The target is the DNA stabilization protein from Xanthomonadaceae: MTTVAQIVARSLRLLRVVDSNEAPEAEDFETARIALNGMMRRWEANGLALGWQPVETLAETLPAPAEAEQAIAYNLALILRPEYGANLEPDVVQTANEGLAELRRDMLVANPLVLRQRLPGCGRYNIYTDEYEG

The starting binder is a nanobody, numbered sequentially along its chain: QVQLVESGGGLVQAGGSLRLSCAASGSIRSLDFMGWYRQAPGKQRELVAAIFGKNATLYADSVKGRFTISRDNAKNTVYLQMNSLKPGDTAVYYCNLDQPEYGREVDYWGQGTQVTVSS

The two are predicted to dock like this:
Amino acid sequence: MTTVAQIVARSLRLLRVVDSNEAPEAEDFETARIALNGMMRRWEANGLALGWQPVETLAETLPAPAEAEQAIAYNLALILRPEYGANLEPDVVQTANEGLAELRRDMLVANPLVLRQRLPGCGRYNIYTDEYEG
Amino acid sequence: QVQLVESGGGLVQAGGSLRLSCAASGSIRSLDFMGWYRQAPGKQRELVAAIFGKNATLYADSVKGRFTISRDNAKNTVYLQMNSLKPGDTAVYYCNLDQPEYGREVDYWGQGTQVTVSS
Repeated sequence: MTTVAQIVARSLRLLRVVDSNEAPEAEDFETARIALNGMMRRWEANGLALGWQPVETLAETLPAPAEAEQAIAYNLALILRPEYGANLEPDVVQTANEGLAELRRDMLVANPLVLRQRLPGCGRYNIYTDEYEG
Repeated sequence: QVQLVESGGGLVQAGGSLRLSCAASGSIRSLDFMGWYRQAPGKQRELVAAIFGKNATLYADSVKGRFTISRDNAKNTVYLQMNSLKPGDTAVYYCNLDQPEYGREVDYWGQGTQVTVSS
């Protein structure tokens, strides 16, 4: 069972290995938690439905399948790097991209109807809610 | 290849104190995340406290102000000082170390130490 704190710690460790020896502080963990919710919301909006529910605390269990944990941690590091002025090693970037691609392939195999529905109506603007629908 | 050994558990009356220790040995690559988790019978394992980065700490709301986590990097040991103990703190307490190994992240767990708080 992996907690939100563990996933965030893994992401922040990836950033630290590339850059200075400055250890992350508690504020960095909260910043990362907020970014995690944003990243996962974007993943679902782009068709990668992992059943994410926003996490409110670092102590709670990560609401994602175990096979998604590495992809989540590595991609979160990509999202956070600009805030920290970090450059990630190419191996980290490659692992992040390959992990996300693998999740997309696994979802397409398991849920072909979800992809079909997303393609025809994805991004249609609803004038009543002033939002895109997916 | 990392071994975590907890000690310091036992039986204590409500309001009392215990100090847990977790000594890490073996192929230690990083002490940047170490934590204490607990599991009461019939419940899921939950995070109690973690120490990470330079000196950042995290506590579950149920233990804030009563528990203090600390680390001695020279001894590869993390401590949990538990004060003002309540019967609801009764659980097996597990030490956790999360470190990078061979292109992936691996977490290690101790065997656990029983803490029992009597009313």

All structures and binding effects here are computed rather than measured.

Problem: Suppose the binder has arginine in place of Leu58, in CDR2. Is it predicted to become a poorer binder?

Solution: Yes, a poorer one. Binder Leu58 rests against the target's own Leu58, whereas the mutant cannot be placed reliably. A charged side chain probably suits this hydrophobic spot badly, and leucine stays.

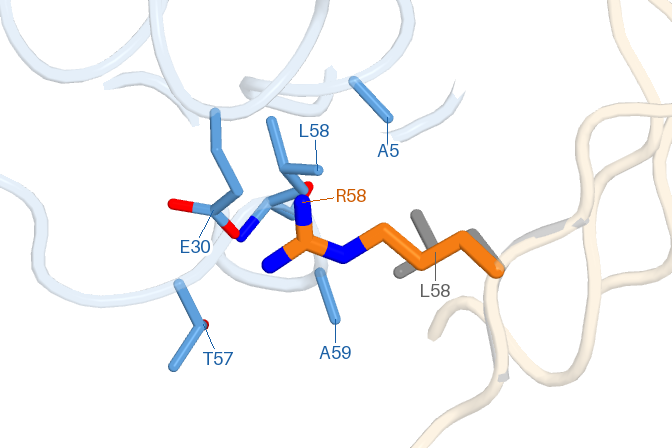
Arginine (orange) in place of Leu58 (gray), overlaid on the earlier pose, with target Ala5, Leu58 and Ala59 in blue. Each close-up shows one of several predicted models, with close polar atoms joined by dashes; the text follows the consensus of the predictions, so the two can differ.

Problem: Can leucine in place of Pro100, in CDR3, be regarded as beneficial for predicted engagement of the target?

Solution: No, it is detrimental. Pro100 lies against target Arg13, and with leucine the binding geometry becomes uncertain. Proline may help shape the loop, but the contacts do not establish the cause. The starting design stands.

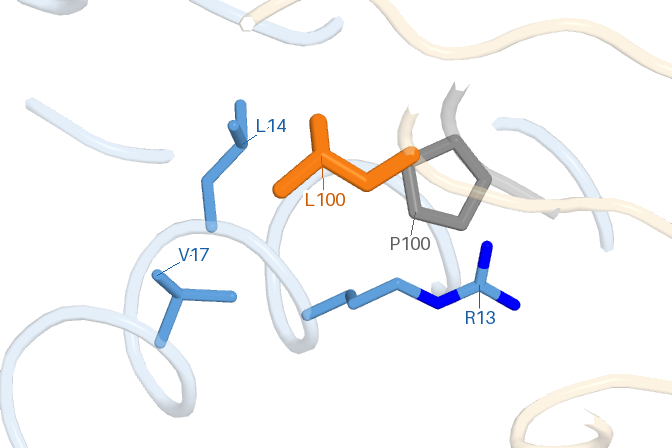
Leucine in place of Pro100, with target Arg13, Leu14 and Val17.

Problem: Take tyrosine in place of Phe52, in CDR2, with aspartate in place of Pro100. Classify their effect on computed affinity: enhancing, neutral, or detrimental?

Solution: Detrimental, so neither is kept. Phe52 meets target Phe29 and Pro100 meets target Arg13, but the mutant has no dependable pose. Added polarity at either position could be responsible.

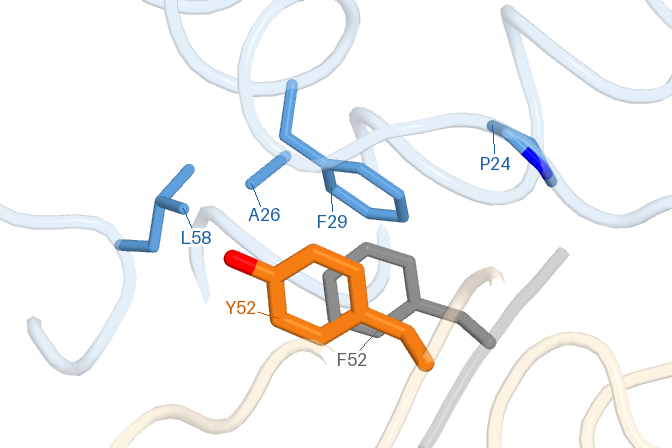
Tyrosine in place of Phe52, with target Pro24, Ala26, Phe29 and Leu58.

Problem: True or false: relative to the starting design, valine in place of Phe33, in CDR1, is expected to favor binding.

Solution: False; it is expected to disfavor binding. Phe33 covers Ala5, Gln6 and Ala9 on a target helix, and valine leaves the complex poorly defined. Its short, branched side chain may not reach far enough. Phenylalanine remains.

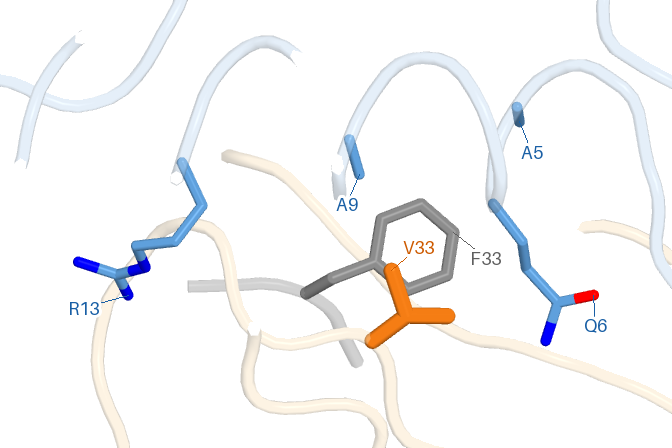
Valine in place of Phe33, with target Ala5, Gln6 and Ala9.

Problem: Suppose CDR3 carries arginine in place of Gln99. Is the nanobody predicted to bind more poorly?

Solution: No, far better, and this becomes the best design so far. Like glutamine, arginine only grazes target Arg13. The pose shifts, however: binder Leu31 gains packing and a backbone hydrogen bond with that arginine, and binder Phe52 reaches target Ala9. The benefit therefore seems indirect, arising from how the nanobody sits.

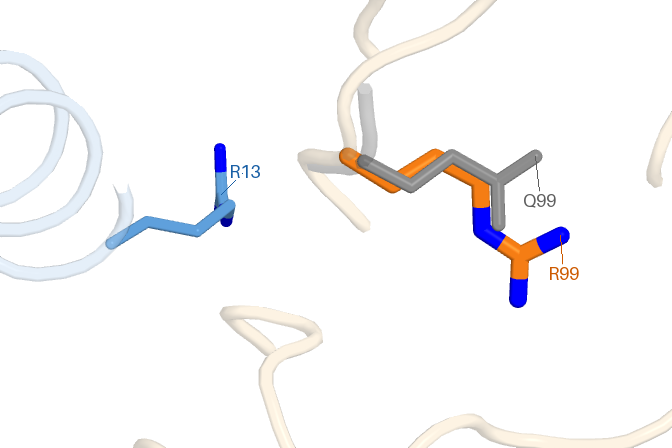
Arginine in place of Gln99, with target Arg13.

Problem: Can leucine in place of Phe52, together with histidine in place of Pro100, be regarded as beneficial for modelled engagement?

Solution: No, the pair is inconsequential and is not carried forward. Leu52 keeps phenylalanine's contacts with target Ala9, Leu12 and Phe29 but gives up Arg13 and Pro24. His100 merely brushes target Arg13 and Tyr74. Meanwhile, binder Ala56 settles against target Pro24 and binder Asp98 against target Arg10, perhaps offsetting the losses.

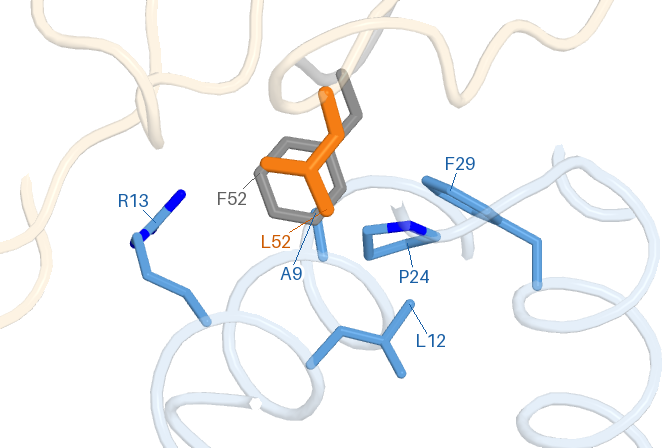
Leucine in place of Phe52, with target Ala9, Leu12, Arg13, Pro24 and Phe29.

Problem: Classify the effect of phenylalanine in place of Glu105, in CDR3, on predicted affinity: enhancing, neutral, or detrimental?

Solution: Neutral, so glutamate stays. Glu105 lies along target Arg10 and forms a salt bridge with target Arg13. The ring loses that bridge but touches target Arg10, Leu14, Ala73 and Tyr74. Elsewhere, binder Phe52 and Ala56 gain packing, while binder Arg45 leaves target Met1. Hydrophobic contact appears to compensate for the missing charge pair.

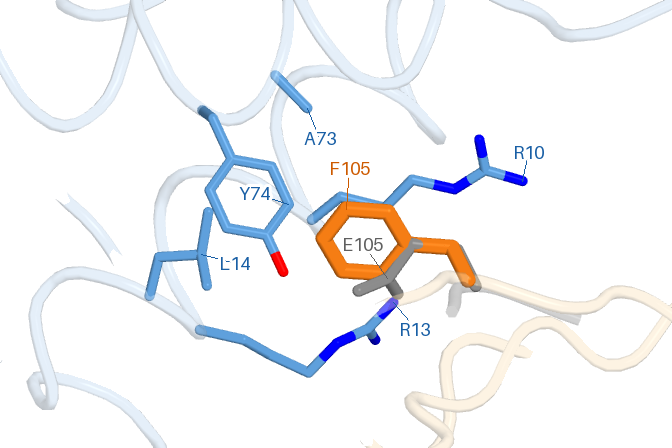
Phenylalanine in place of Glu105, with target Arg10, Arg13, Leu14, Ala73 and Tyr74.

Problem: True or false: relative to the best design so far, proline in place of Leu31 and asparagine in place of Phe33, both in CDR1, are predicted to favor binding.

Solution: False; predicted binding is far worse, and both are dropped. Leu31 touches target Arg13 and Arg16 and makes a backbone hydrogen bond with the former, while Phe33 covers the target helix. No convincing complex emerges for the mutant. Proline could distort the backbone, and asparagine offers little hydrophobic surface.

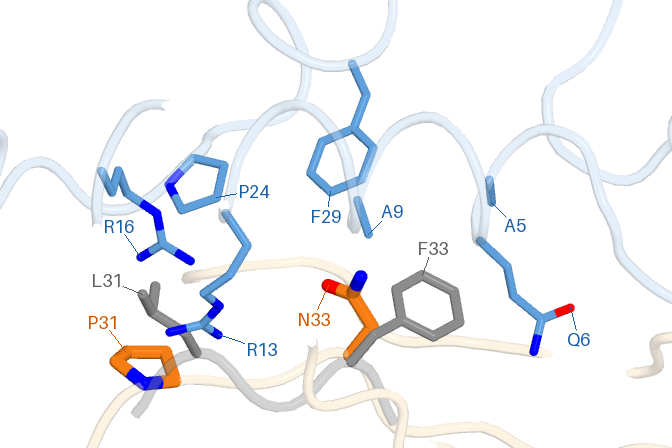
Proline in place of Leu31 and asparagine in place of Phe33, with target Ala5, Gln6, Ala9, Arg13 and Arg16.

Problem: Suppose CDR2 has proline in place of Lys54 and arginine in place of Asn55. Should we expect a poorer binder?

Solution: No, the prediction is a better one, and both join Arg99 in the best design so far. Lys54 hardly reaches target Ala23, and Asn55 has no lasting contact. Now Pro54 sits against that alanine, while Arg55 lies along target Ala23 and Glu25, forms a salt bridge with the glutamate, and hydrogen-bonds to the backbone of target Asn21. Binder Leu58 also gains target Ala26. Engaging the loop around target Glu25 plausibly explains the gain, though neither mutation is tested alone.

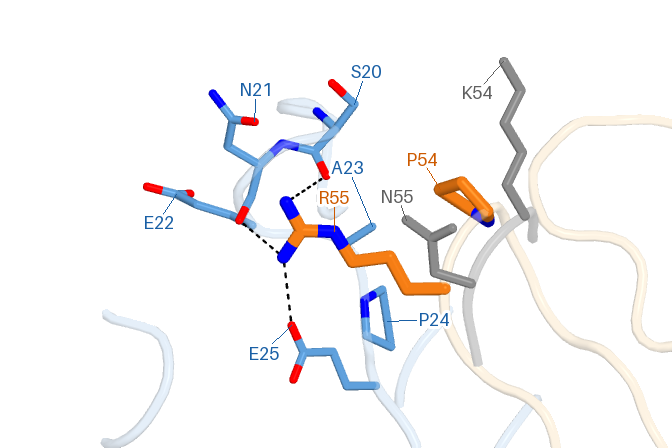
Proline in place of Lys54 and arginine in place of Asn55, with target Ser20 through Glu25.

Problem: Can glutamate in place of Asn96, in CDR3, be regarded as beneficial for predicted engagement?

Solution: No, it makes little difference, and asparagine is retained. Glutamate turns a faint contact with target Gln6 into a hydrogen bond, while binder Arg45 loses target Met1. An added hydrogen bond may barely repay the cost of taking a charged group out of water.

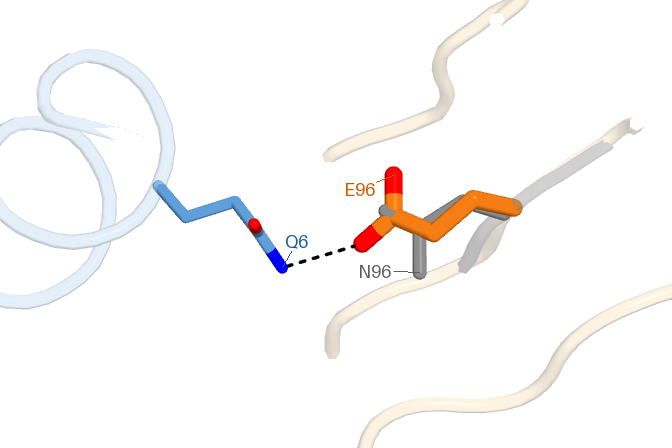
Glutamate in place of Asn96, with target Gln6.

Problem: Consider arginine in place of Leu58 with glutamine in place of Asp98, in CDR3. Is their effect on computed affinity enhancing, neutral, or detrimental?

Solution: Strongly detrimental, so both are discarded. Binder Leu58 nestles against target Ala26, Phe29 and Leu58. Asp98 forms salt bridges with target Arg10 and Arg13, plus hydrogen bonds with target Gln6 and Arg13. The mutant's placement is unresolved. Arginine at 58 already hurts alone, and removing the negative charge at 98 probably adds to the damage.

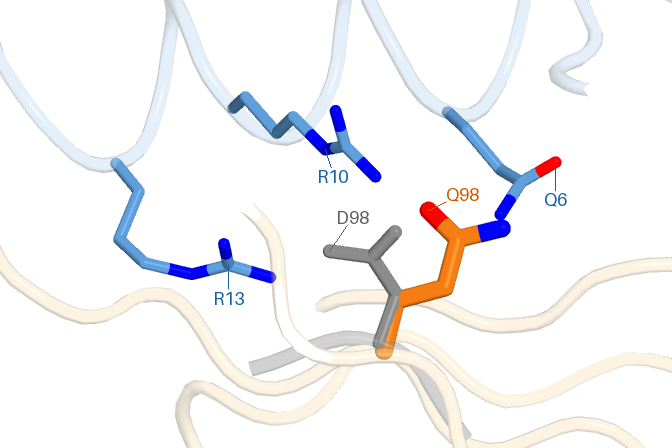
Glutamine in place of Asp98, overlaid on the earlier pose, with target Gln6, Arg10 and Arg13.

Problem: True or false: proline in place of Phe33 and phenylalanine in place of Leu58 are expected to favor binding over the best design so far.

Solution: False; they are expected to disfavor it greatly, and neither is adopted. The original residues cover the target helix at Ala9 and the patch around target Phe29, but the mutant finds no trustworthy arrangement. Proline may leave the helix uncovered, and phenylalanine may crowd a space that fits leucine.

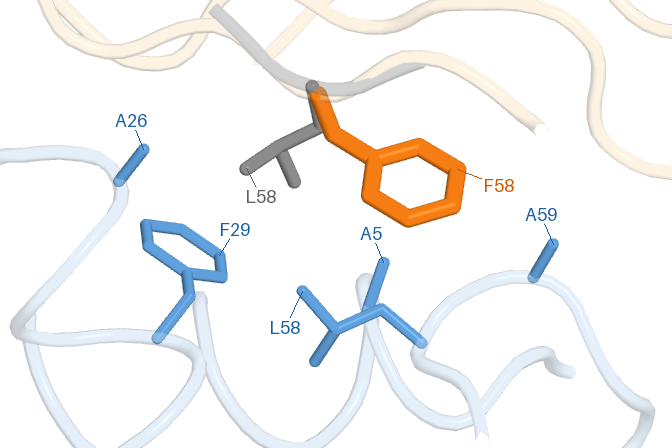
Phenylalanine in place of binder Leu58, overlaid on the earlier pose, with target Ala26, Phe29 and Leu58.

Problem: Suppose CDR3 has glutamate in place of Pro100 and aspartate in place of Glu105. Does the modelled binder become poorer?

Solution: No, it becomes better, and both enter the best design so far. Glu100 touches target Arg13 less than proline does, while Asp105 preserves the packing with target Arg10 and the salt bridge with target Arg13. Farther away, binder Pro54 gains target Ser20, and binder Ala56 forms a backbone-to-backbone hydrogen bond with target Pro24, which binder Phe52 releases. Extra negative charge near the arginines or the resettling of CDR2 may help, but the credit belongs to the pair.

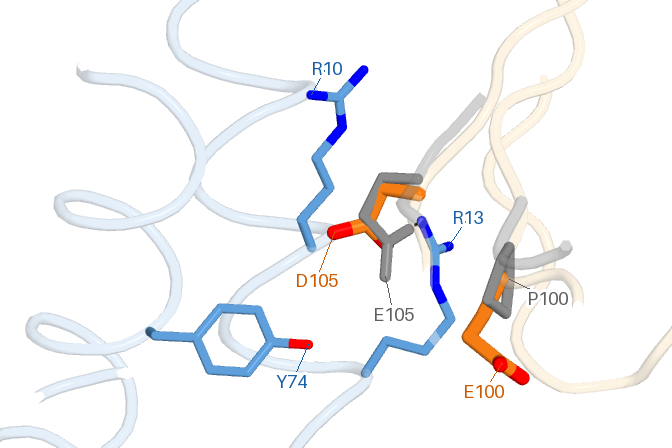
Glutamate in place of Pro100 and aspartate in place of Glu105, with target Arg10, Arg13 and Tyr74.

Problem: Can glycine in place of Phe33 and proline in place of Phe52 be regarded as beneficial for computed engagement?

Solution: No, they are highly detrimental, and both rings stay. Phe33 spans target Ala5, Gln6 and Ala9, and Phe52 contacts target Ala9, Leu12, Arg13 and Phe29. Without them no clear binding mode appears, probably because so much hydrophobic surface is removed.

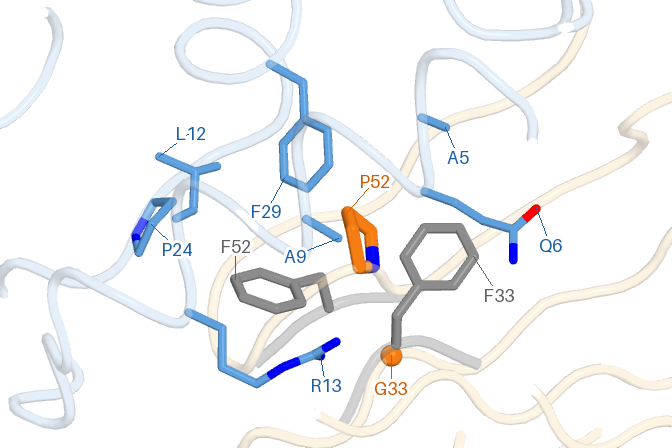
Glycine in place of Phe33 and proline in place of Phe52, overlaid on the earlier pose, with target Ala5, Ala9, Leu12 and Phe29.

Problem: Classify leucine in place of Phe33, with glutamate in place of Asp107 in CDR3, by their effect on predicted affinity: enhancing, neutral, or detrimental?

Solution: Neutral, and they are not kept. Leu33 holds target Gln6 and Ala9 but loses Ala5, which binder Leu58 picks up. Glu107 preserves the hydrogen bond to target Gln6. Binder Tyr37 loses its hydrogen bonds and Pro54 its contact with target Ser20, while binder Leu47 and Phe52 gain packing. These exchanges seem to balance.

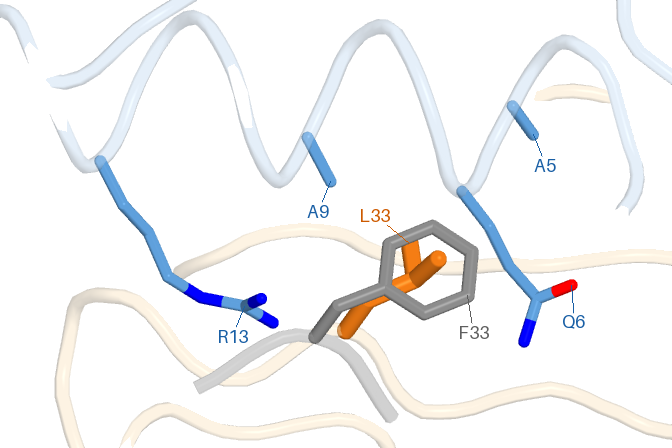
Leucine in place of Phe33, with target Ala5, Gln6 and Ala9.

The best design overall carries Pro54, Arg55, Arg99, Glu100 and Asp105. It is predicted to bind far better than the starting nanobody, with a confidently modelled interface: QVQLVESGGGLVQAGGSLRLSCAASGSIRSLDFMGWYRQAPGKQRELVAAIFGPRATLYADSVKGRFTISRDNAKNTVYLQMNSLKPGDTAVYYCNLDREEYGRDVDYWGQGTQVTVSS

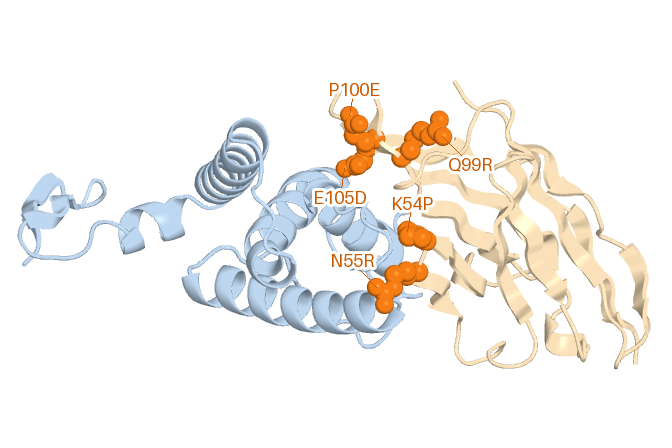
The final complex, with the target pale blue, the binder pale orange and the mutated side chains as orange spheres.

What does this target want? The predictions favor sizeable hydrophobic side chains at binder positions 33, 52 and 58, covering the surface around target Ala9, Leu12 and Phe29. Phenylalanine serves at 33 and 52, with leucine tolerated in the pairs tried, and leucine serves at 58. They also favor acidic residues facing target Arg10 and Arg13, with Asp98 central and Asp105 beside it, although an aromatic ring at 105 does about as well as glutamate.

Around this core, the modelled binder holds the target loop from Ser20 to Glu25 through Pro54, a positive Arg55 and the backbone of Ala56. Binder Tyr37 and Asp107 hydrogen-bond to target Gln6, and binder Arg99 is favored apparently for a pose that brings Leu31 onto target Arg13. The predictions argue against valine at 33, arginine at 58 and leucine at 100. On the less direct evidence of paired mutations, they also discourage tiny or polar residues at 33, proline at 31, 33 or 52, and losing the charge at 98.